The binder covers a helical surface of the flagellar protein FliT from a Gammaproteobacteria bacterium, where methionines and other nonpolar side chains lie among charged ones, mostly acidic. The starting design is a 79-residue minibinder that lays two helices against this surface.

Target sequence: MAVISPQFHAQNILGLSHEMYAQAEQGNWAIFSELEAKRQKIITLLFAYPHIEVVLEELASTLSQVMAIDNKSMMLGEKEKQRLVGEMAGLKLHRQVAQVYQFVSMN

Starting binder sequence: RRDDDDEESLEELAELSRRLFRRLERLARRARRRREYDDDPDDDDDEDDDEGIVIKNEILRFFESLRPKYKEVFSIILR

Folding the sequences together gives this model.
Amino acid sequence: MAVISPQFHAQNILGLSHEMYAQAEQGNWAIFSELEAKRQKIITLLFAYPHIEVVLEELASTLSQVMAIDNKSMMLGEKEKQRLVGEMAGLKLHRQVAQVYQFVSMN
Amino acid sequence: RRDDDDEESLEELAELSRRLFRRLERLARRARRRREYDDDPDDDDDEDDDEGIVIKNEILRFFESLRPKYKEVFSIILR
């Protein structure tokens, strides 16, 4: 196994972030959630590295890419959330409209 | 059924990311200038030490702020 270096951890974080986005694009949100939890553990290990602030300049490009990917993943998550909320509201509306028709025709 | 709050939240996340990206780029540029100069110790040292720690903490805050947002998304999508 590779030596535990901040650069190695940062690359693992980036790889997981790419995989997360790919799963979000495919609608595989359960797998996304598992990957996010795994990534969070590695983020914790990275920032537990002594004097990590000294090497942040070397990690800058990688971490910037991770943040950009997270913005895209969150946008997909919000879009899917809005879609599901809209579909559930639509199903309730259809039942409510049917009940209104039945009520009106009885009166 | 307004999505103004959701659109505003996404913009805030993007703005935070842009600020952090700019800070990281400045840190990288300063490190390159130090290697060229060898030494510039007297007037600017305090800011460089504090900036690294501030950036570290801001990155951690970015990831910590994401966790409840993802958890909210998961609770709706997976339920």

All structures, and every judgment of how a mutation affects binding, are computed rather than measured. Each trial modifies the working design, the best obtained so far, and is compared with it.

## Trial 1

F62L shortens binder Phe62, which rests against target Met67 and Asp70 from helix 2. The variant is predicted to bind less avidly than the working design. Leucine only grazes Met67, and helix 1 loses packing on target Asn71 and Met75, suggesting that the ring fills space that helps seat both helices.

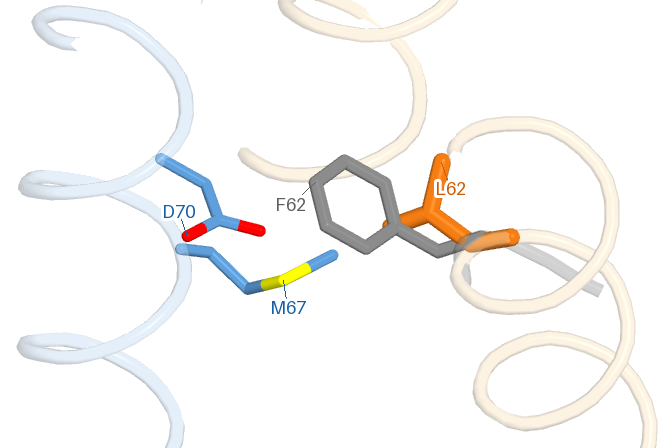
F62L beside target Met67 and Asp70, with the old side chain gray, the new one orange and target residues blue. Dashes in these pictures mark polar contacts in a single prediction; the discussion ignores those that don't recur across predictions.

## Trial 2

L20F+L24T+F62Q alters binder Leu20 and Leu24 in helix 1, which touch target Met67 and Ala60 respectively, along with Phe62. The predicted consequence is that binding worsens greatly. No reliable binding arrangement emerges. Making two nonpolar contacts polar while enlarging a third may disrupt packing, although the effects cannot be separated.

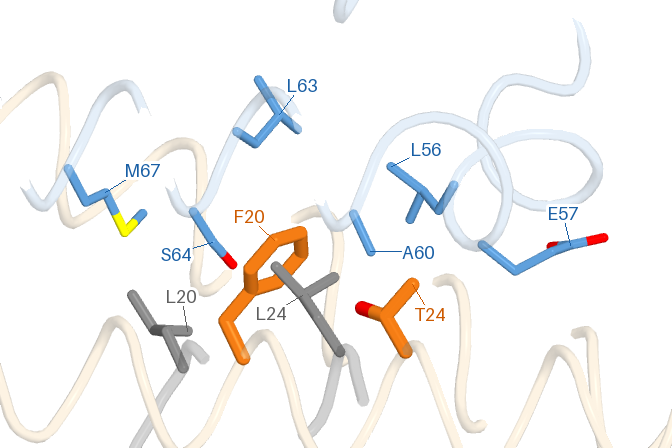
L20F and L24T near target Ala60, Leu63, Ser64 and Met67.

## Trial 3

L20A+F62M+E72A changes two binder residues touching target Met67, plus Glu72 in helix 2, which pairs with target Lys81. Applied to this binder, the set is predicted to be detrimental. Ala20 and Met62 still reach Met67, but the salt bridge and the contact of position 62 with target Asp70 disappear. Lost packing or charge pairing could each contribute.

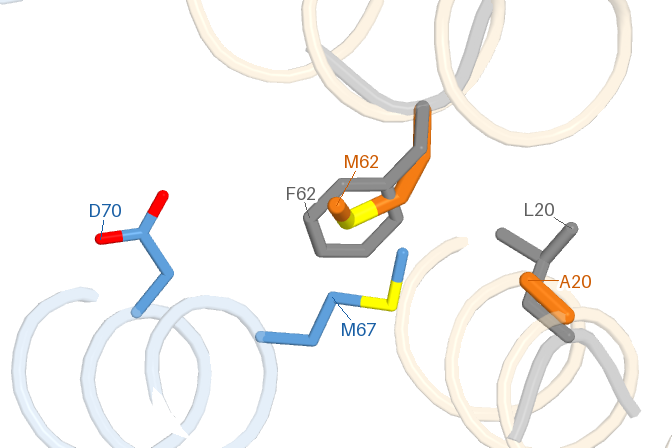
L20A and F62M near target Met67 and Asp70.

## Trial 4

I59L+F62Y+F63A alters helix 2, where Ile59 touches target Phe47, Phe62 touches Met67 and Asp70, and Phe63 touches Arg39, Ile43 and Val66. If the binder acquires these mutations, the complex is expected to be less stable. Leu59 and Tyr62 retain Phe47 and Met67, whereas Ala63 has no persistent partner, making its missing ring a plausible cause.

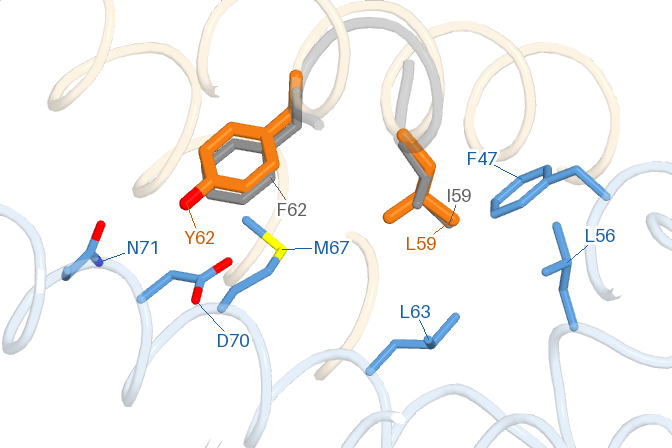
I59L and F62Y near target Phe47, Met67 and Asp70.

## Trial 5

A28I+F63L+F74W replaces Phe63 and two other binder residues: Ala28 in helix 1, which skims target Glu57, and Phe74 in helix 2, which meets target Phe32 and Ser33. The variant is predicted to bind less avidly than the working design. Its placement on the target is uncertain, so contacts cannot explain the decline.

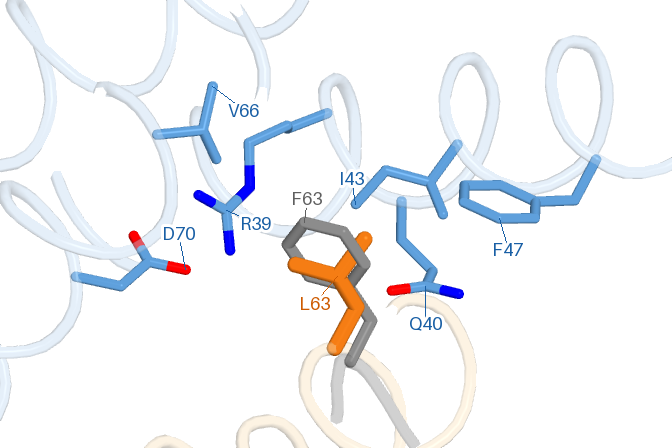
F63L near target Arg39, Ile43 and Val66.

## Trial 6

L24A+V73A+F74Y trims binder Leu24, on target Ala60, and Val73, on target Met74 and Gly77, and adds a hydroxyl to binder Phe74. As modelled, binding worsens sharply. The variant cannot be placed reliably; two alanine substitutions may remove too much nonpolar surface, and the hydroxyl could be costly to bury.

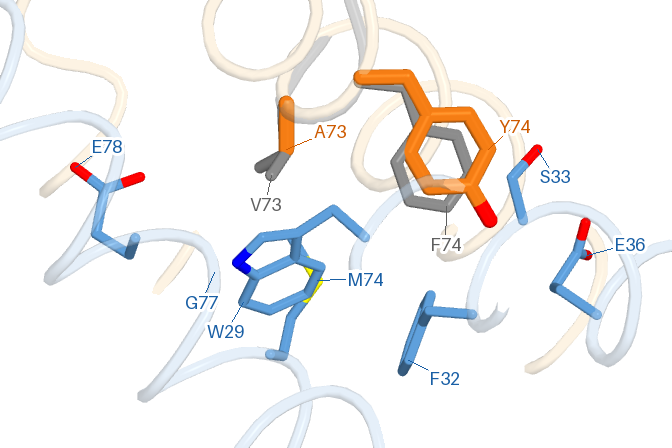
V73A and F74Y near target Phe32, Ser33, Met74 and Gly77.

## Trial 7

F74M exchanges the binder ring lying against target Phe32 and Ser33 for a flexible nonpolar chain. The mutation is predicted to be beneficial for binding and is carried forward. Methionine keeps Phe32 and adds no partner, so the contacts alone do not explain the gain. It may adapt to this surface more easily than a rigid ring.

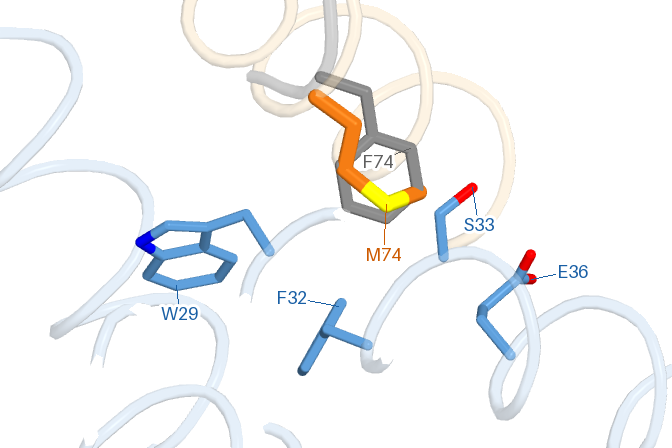
F74M near target Trp29, Phe32 and Ser33.

## Trial 8

L10V+I59L+V73L varies three aliphatic binder residues: Leu10 in helix 1, on target Met74, Met75 and Glu78; Ile59, on Phe47; and Val73, on Gly77. With these mutations, the complex is expected to be about as stable as before, and they are not retained. Val10 keeps only Glu78, while Leu59 adds target Leu56 and Leu73 adds target Met74 and Lys81. The gains may offset the losses.

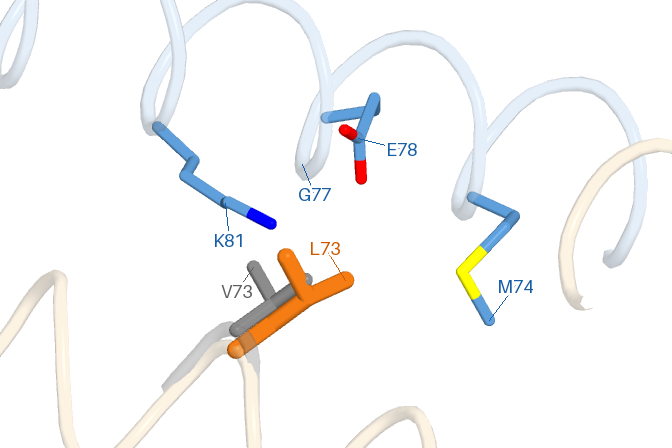
V73L near target Met74, Gly77 and Lys81.

## Trial 9

D3S+A14I+F21K changes binder Asp3, a loop residue grazing target Gln82, and two helix 1 residues: Ala14, grazing Asn71, and Phe21, against Ser64. The variant is predicted to bind more avidly and becomes the working design. Ser3 has no lasting contact, Ile14 brushes target Asn71, Met74 and Met75, and Lys21 keeps Ser64. A less negative binder may suit this acidic surface, and isoleucine may suit the methionines, but no mutation is isolated.

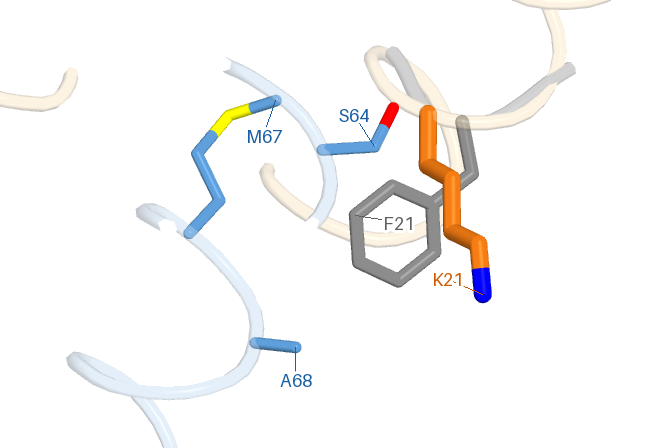
F21K near target Ser64, Met67 and Ala68.

## Trial 10

R67H replaces binder Arg67 in helix 2, which forms a salt bridge with target Glu36 and touches Gln40. The computed result is that binding holds, and the working design is unchanged. Histidine keeps Gln40 and hydrogen-bonds to Glu36, so a polar contact there appears able to stand in for the charge pair.

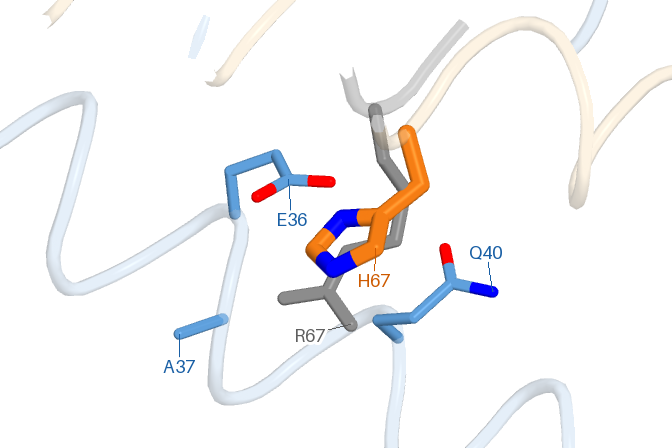
R67H near target Glu36, Ala37 and Gln40.

## Trial 11

L27K+A28S+F62I alters binder Leu27 in helix 1, on target Leu56 and Glu57; Ala28, skimming Glu57 and Ala60; and Phe62, on Met67 and Asp70. The set is predicted to be strongly detrimental to binding. Lys27 gains a salt bridge with Glu57 but loses Leu56, Ser28 has no regular partner, and Ile62 scarcely reaches Met67. The new charge pair apparently cannot repay the lost packing.

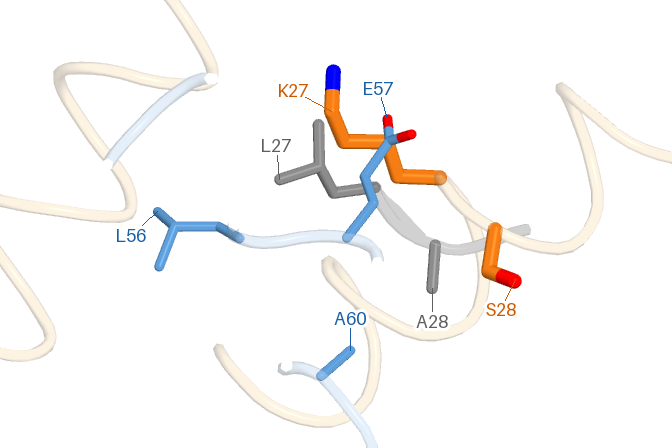
L27K and A28S near target Leu56, Glu57 and Ala60.

## Trial 12

E8R+S17A+R67H changes binder Glu8, a loop residue without persistent contacts; Ser17 in helix 1, which touches target Met67 and hydrogen-bonds to Asn71; and Arg67, on Glu36 and Gln40. Once the binder acquires them, the complex is expected to be more stable, and all are carried forward. Arg8 remains unengaged, Ala17 brushes target Met67 and Met74, and His67 keeps both partners. Because R67H alone appears neutral, the gain probably involves the other mutations, perhaps through charge or alanine's preference for helices.

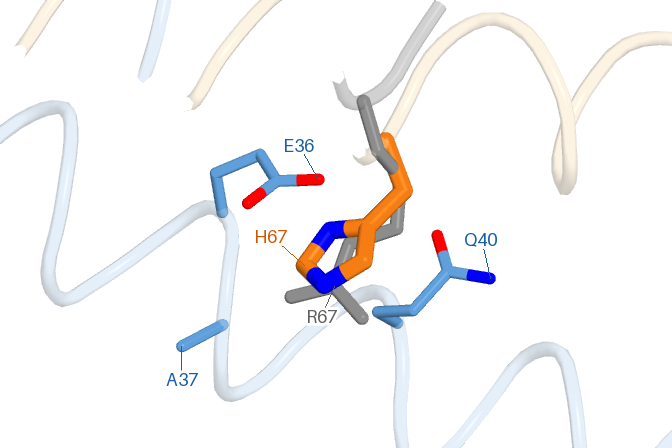
R67H beside target Glu36 and Gln40.

## Trial 13

F63A removes the binder ring now lying against target Ile43, Val66 and Met67. The variant is predicted to bind far less avidly than the working design. Alanine only skims target Gln40 and Ile43, the binder shifts, and its Leu66 and Tyr70 lose contacts. This isolated mutation suggests that Phe63 anchors helix 2.

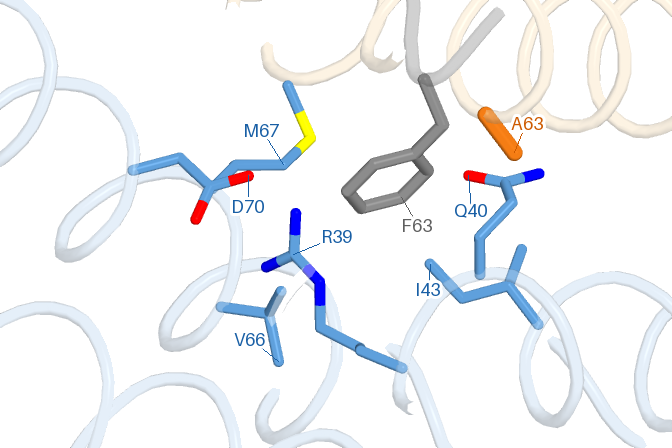
F63A near target Ile43, Val66 and Met67.

## Trial 14

K21T+K56W+F62K replaces binder Lys21, on target Ser64 and Ala68; Lys56 in helix 2, which lies along Phe47 and Ile52 and pairs with Glu53; and Phe62, on target Met67 and Met74. The prediction is that binding worsens severely. No dependable complex is obtained. A charge among the methionines, or loss of the salt bridge, could be responsible.

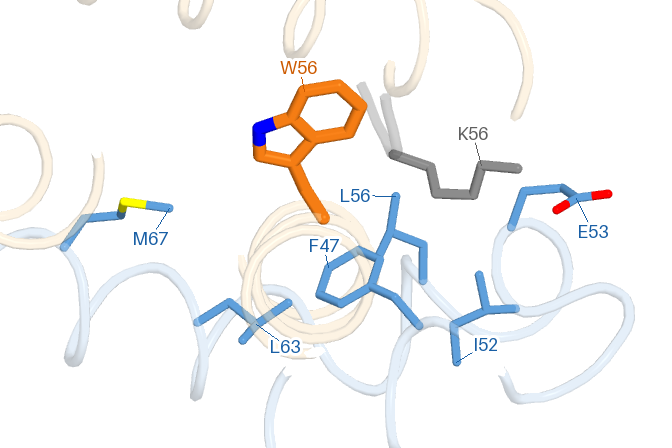
K56W, overlaid on the earlier design's pose, near target Phe47, Ile52 and Glu53.

## Trial 15

E25N+L66Y+H67Y changes binder Glu25 in helix 1, hydrogen-bonded to target Ser64; Leu66, on target Asp70 and Met74; and His67, on Glu36 and Gln40. Together they are predicted to be highly detrimental to binding. Asn25 preserves its hydrogen bond, but Tyr66 disengages and Tyr67 merely rests against Glu36. The tyrosines may be too bulky for this stretch of helix 2.

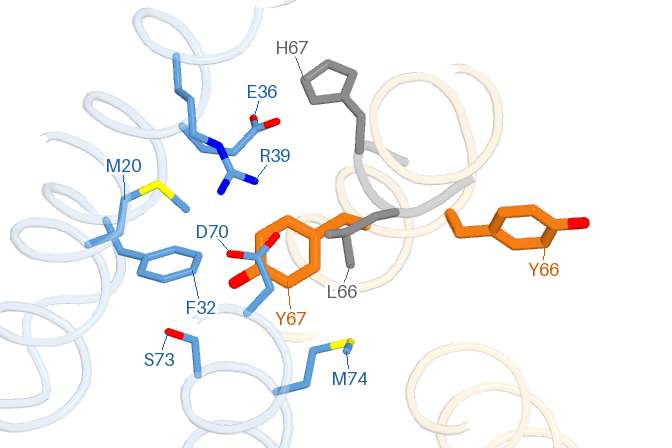
L66Y and H67Y near target Glu36, Asp70 and Met74.

## Trial 16

Y70F removes the hydroxyl from binder Tyr70 in helix 2, which touches target Met20, Phe32, Glu36 and Met74 and hydrogen-bonds to Asp70. The resulting complex is expected to be about as stable as before, and tyrosine stays. Phenylalanine loses the hydrogen bond and Met20 but gains target Ser73, suggesting that the ring matters more than the hydroxyl.

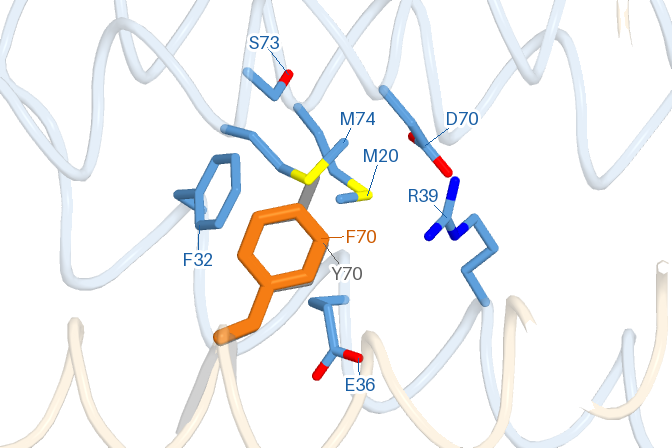
Y70F near target Phe32, Asp70, Ser73 and Met74.

## Trial 17

R18T+F63L+Y70K alters binder Arg18 in helix 1, which grazes target Asn71 and Met75, and the rings of Phe63 and Tyr70, which cover the patches around target Ile43 and Phe32. The variant is predicted to bind far less avidly than the working design. Its position is unresolved, but losing both rings and introducing a charge plausibly undermines nonpolar packing.

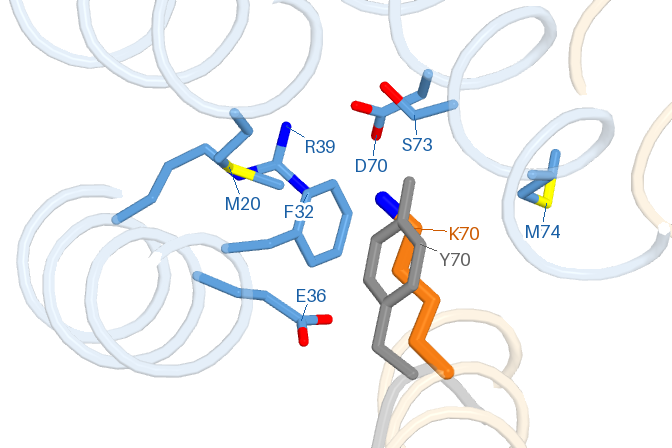
Y70K near target Met20, Phe32, Glu36 and Asp70.

## Trial 18

E25S+L60M+I77M changes binder Glu25, bonded to target Ser64, and two helix 2 residues: Leu60, on Phe47, and Ile77, on Trp29, Glu80 and Leu84. In the computed outcome, binding worsens greatly. Ser25 loses the hydrogen bond, Met60 keeps Phe47, and Met77 loses Leu84. Binder Lys56 and Phe63 also lose contacts, so the cost may be spread across the interface.

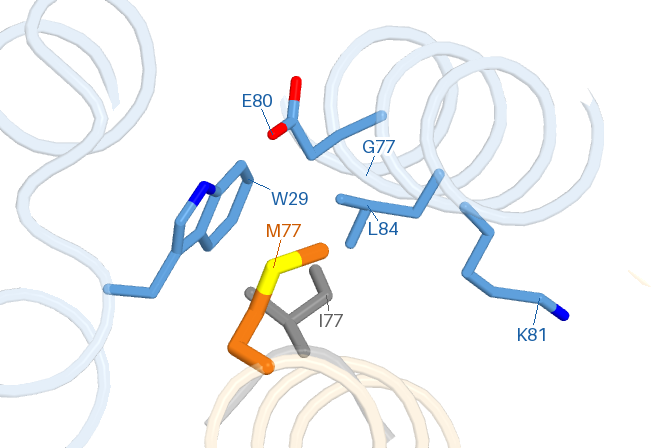
I77M near target Trp29, Glu80 and Leu84.

## Final design and target preferences

The overall best design comes from trial 12. It carries D3S+E8R+A14I+S17A+F21K+R67H+F74M and is predicted to bind far better than the starting design, with a confidently modelled interface.

Final binder sequence: RRSDDDERSLEELIELARRLKRRLERLARRARRRREYDDDPDDDDDEDDDEGIVIKNEILRFFESLHPKYKEVMSIILR

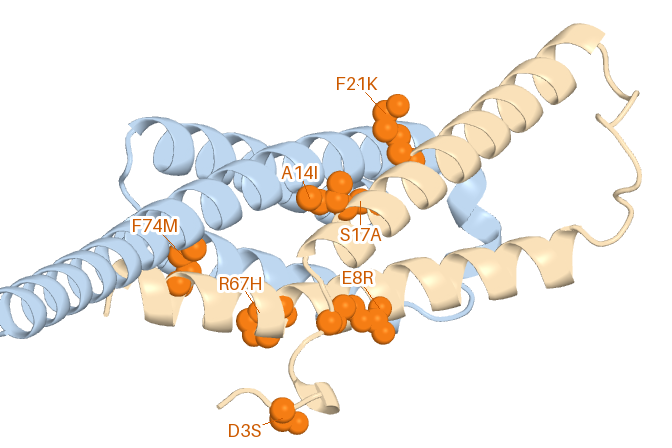
The final complex, with the target pale blue, the binder pale orange and side chains that differ from the start as orange spheres.

The predictions favor a continuous nonpolar face on binder helix 2. Single mutations support phenylalanine at position 62, against target Met67 and Met74, and at 63, against Ile43, Val66 and Met67. Binder position 70 accepts tyrosine or phenylalanine, position 74 favors methionine over phenylalanine beside target Trp29 and Phe32, and position 67 accepts arginine or histidine as a polar partner for target Glu36.

Less directly, combined mutations favor keeping binder Leu24, Leu27, Leu60, Leu66 and Ile77 for packing, and Glu25 and Lys56 for polar contacts with target Ser64 and Glu53. Binder Ile14, Ala17, Lys21 and a less acidic amino terminus accompany predicted gains. The predictions discourage shrinking the central aromatic residues, replacing them with polar or charged side chains, placing tyrosines at both 66 and 67, and trading nonpolar packing for a salt bridge.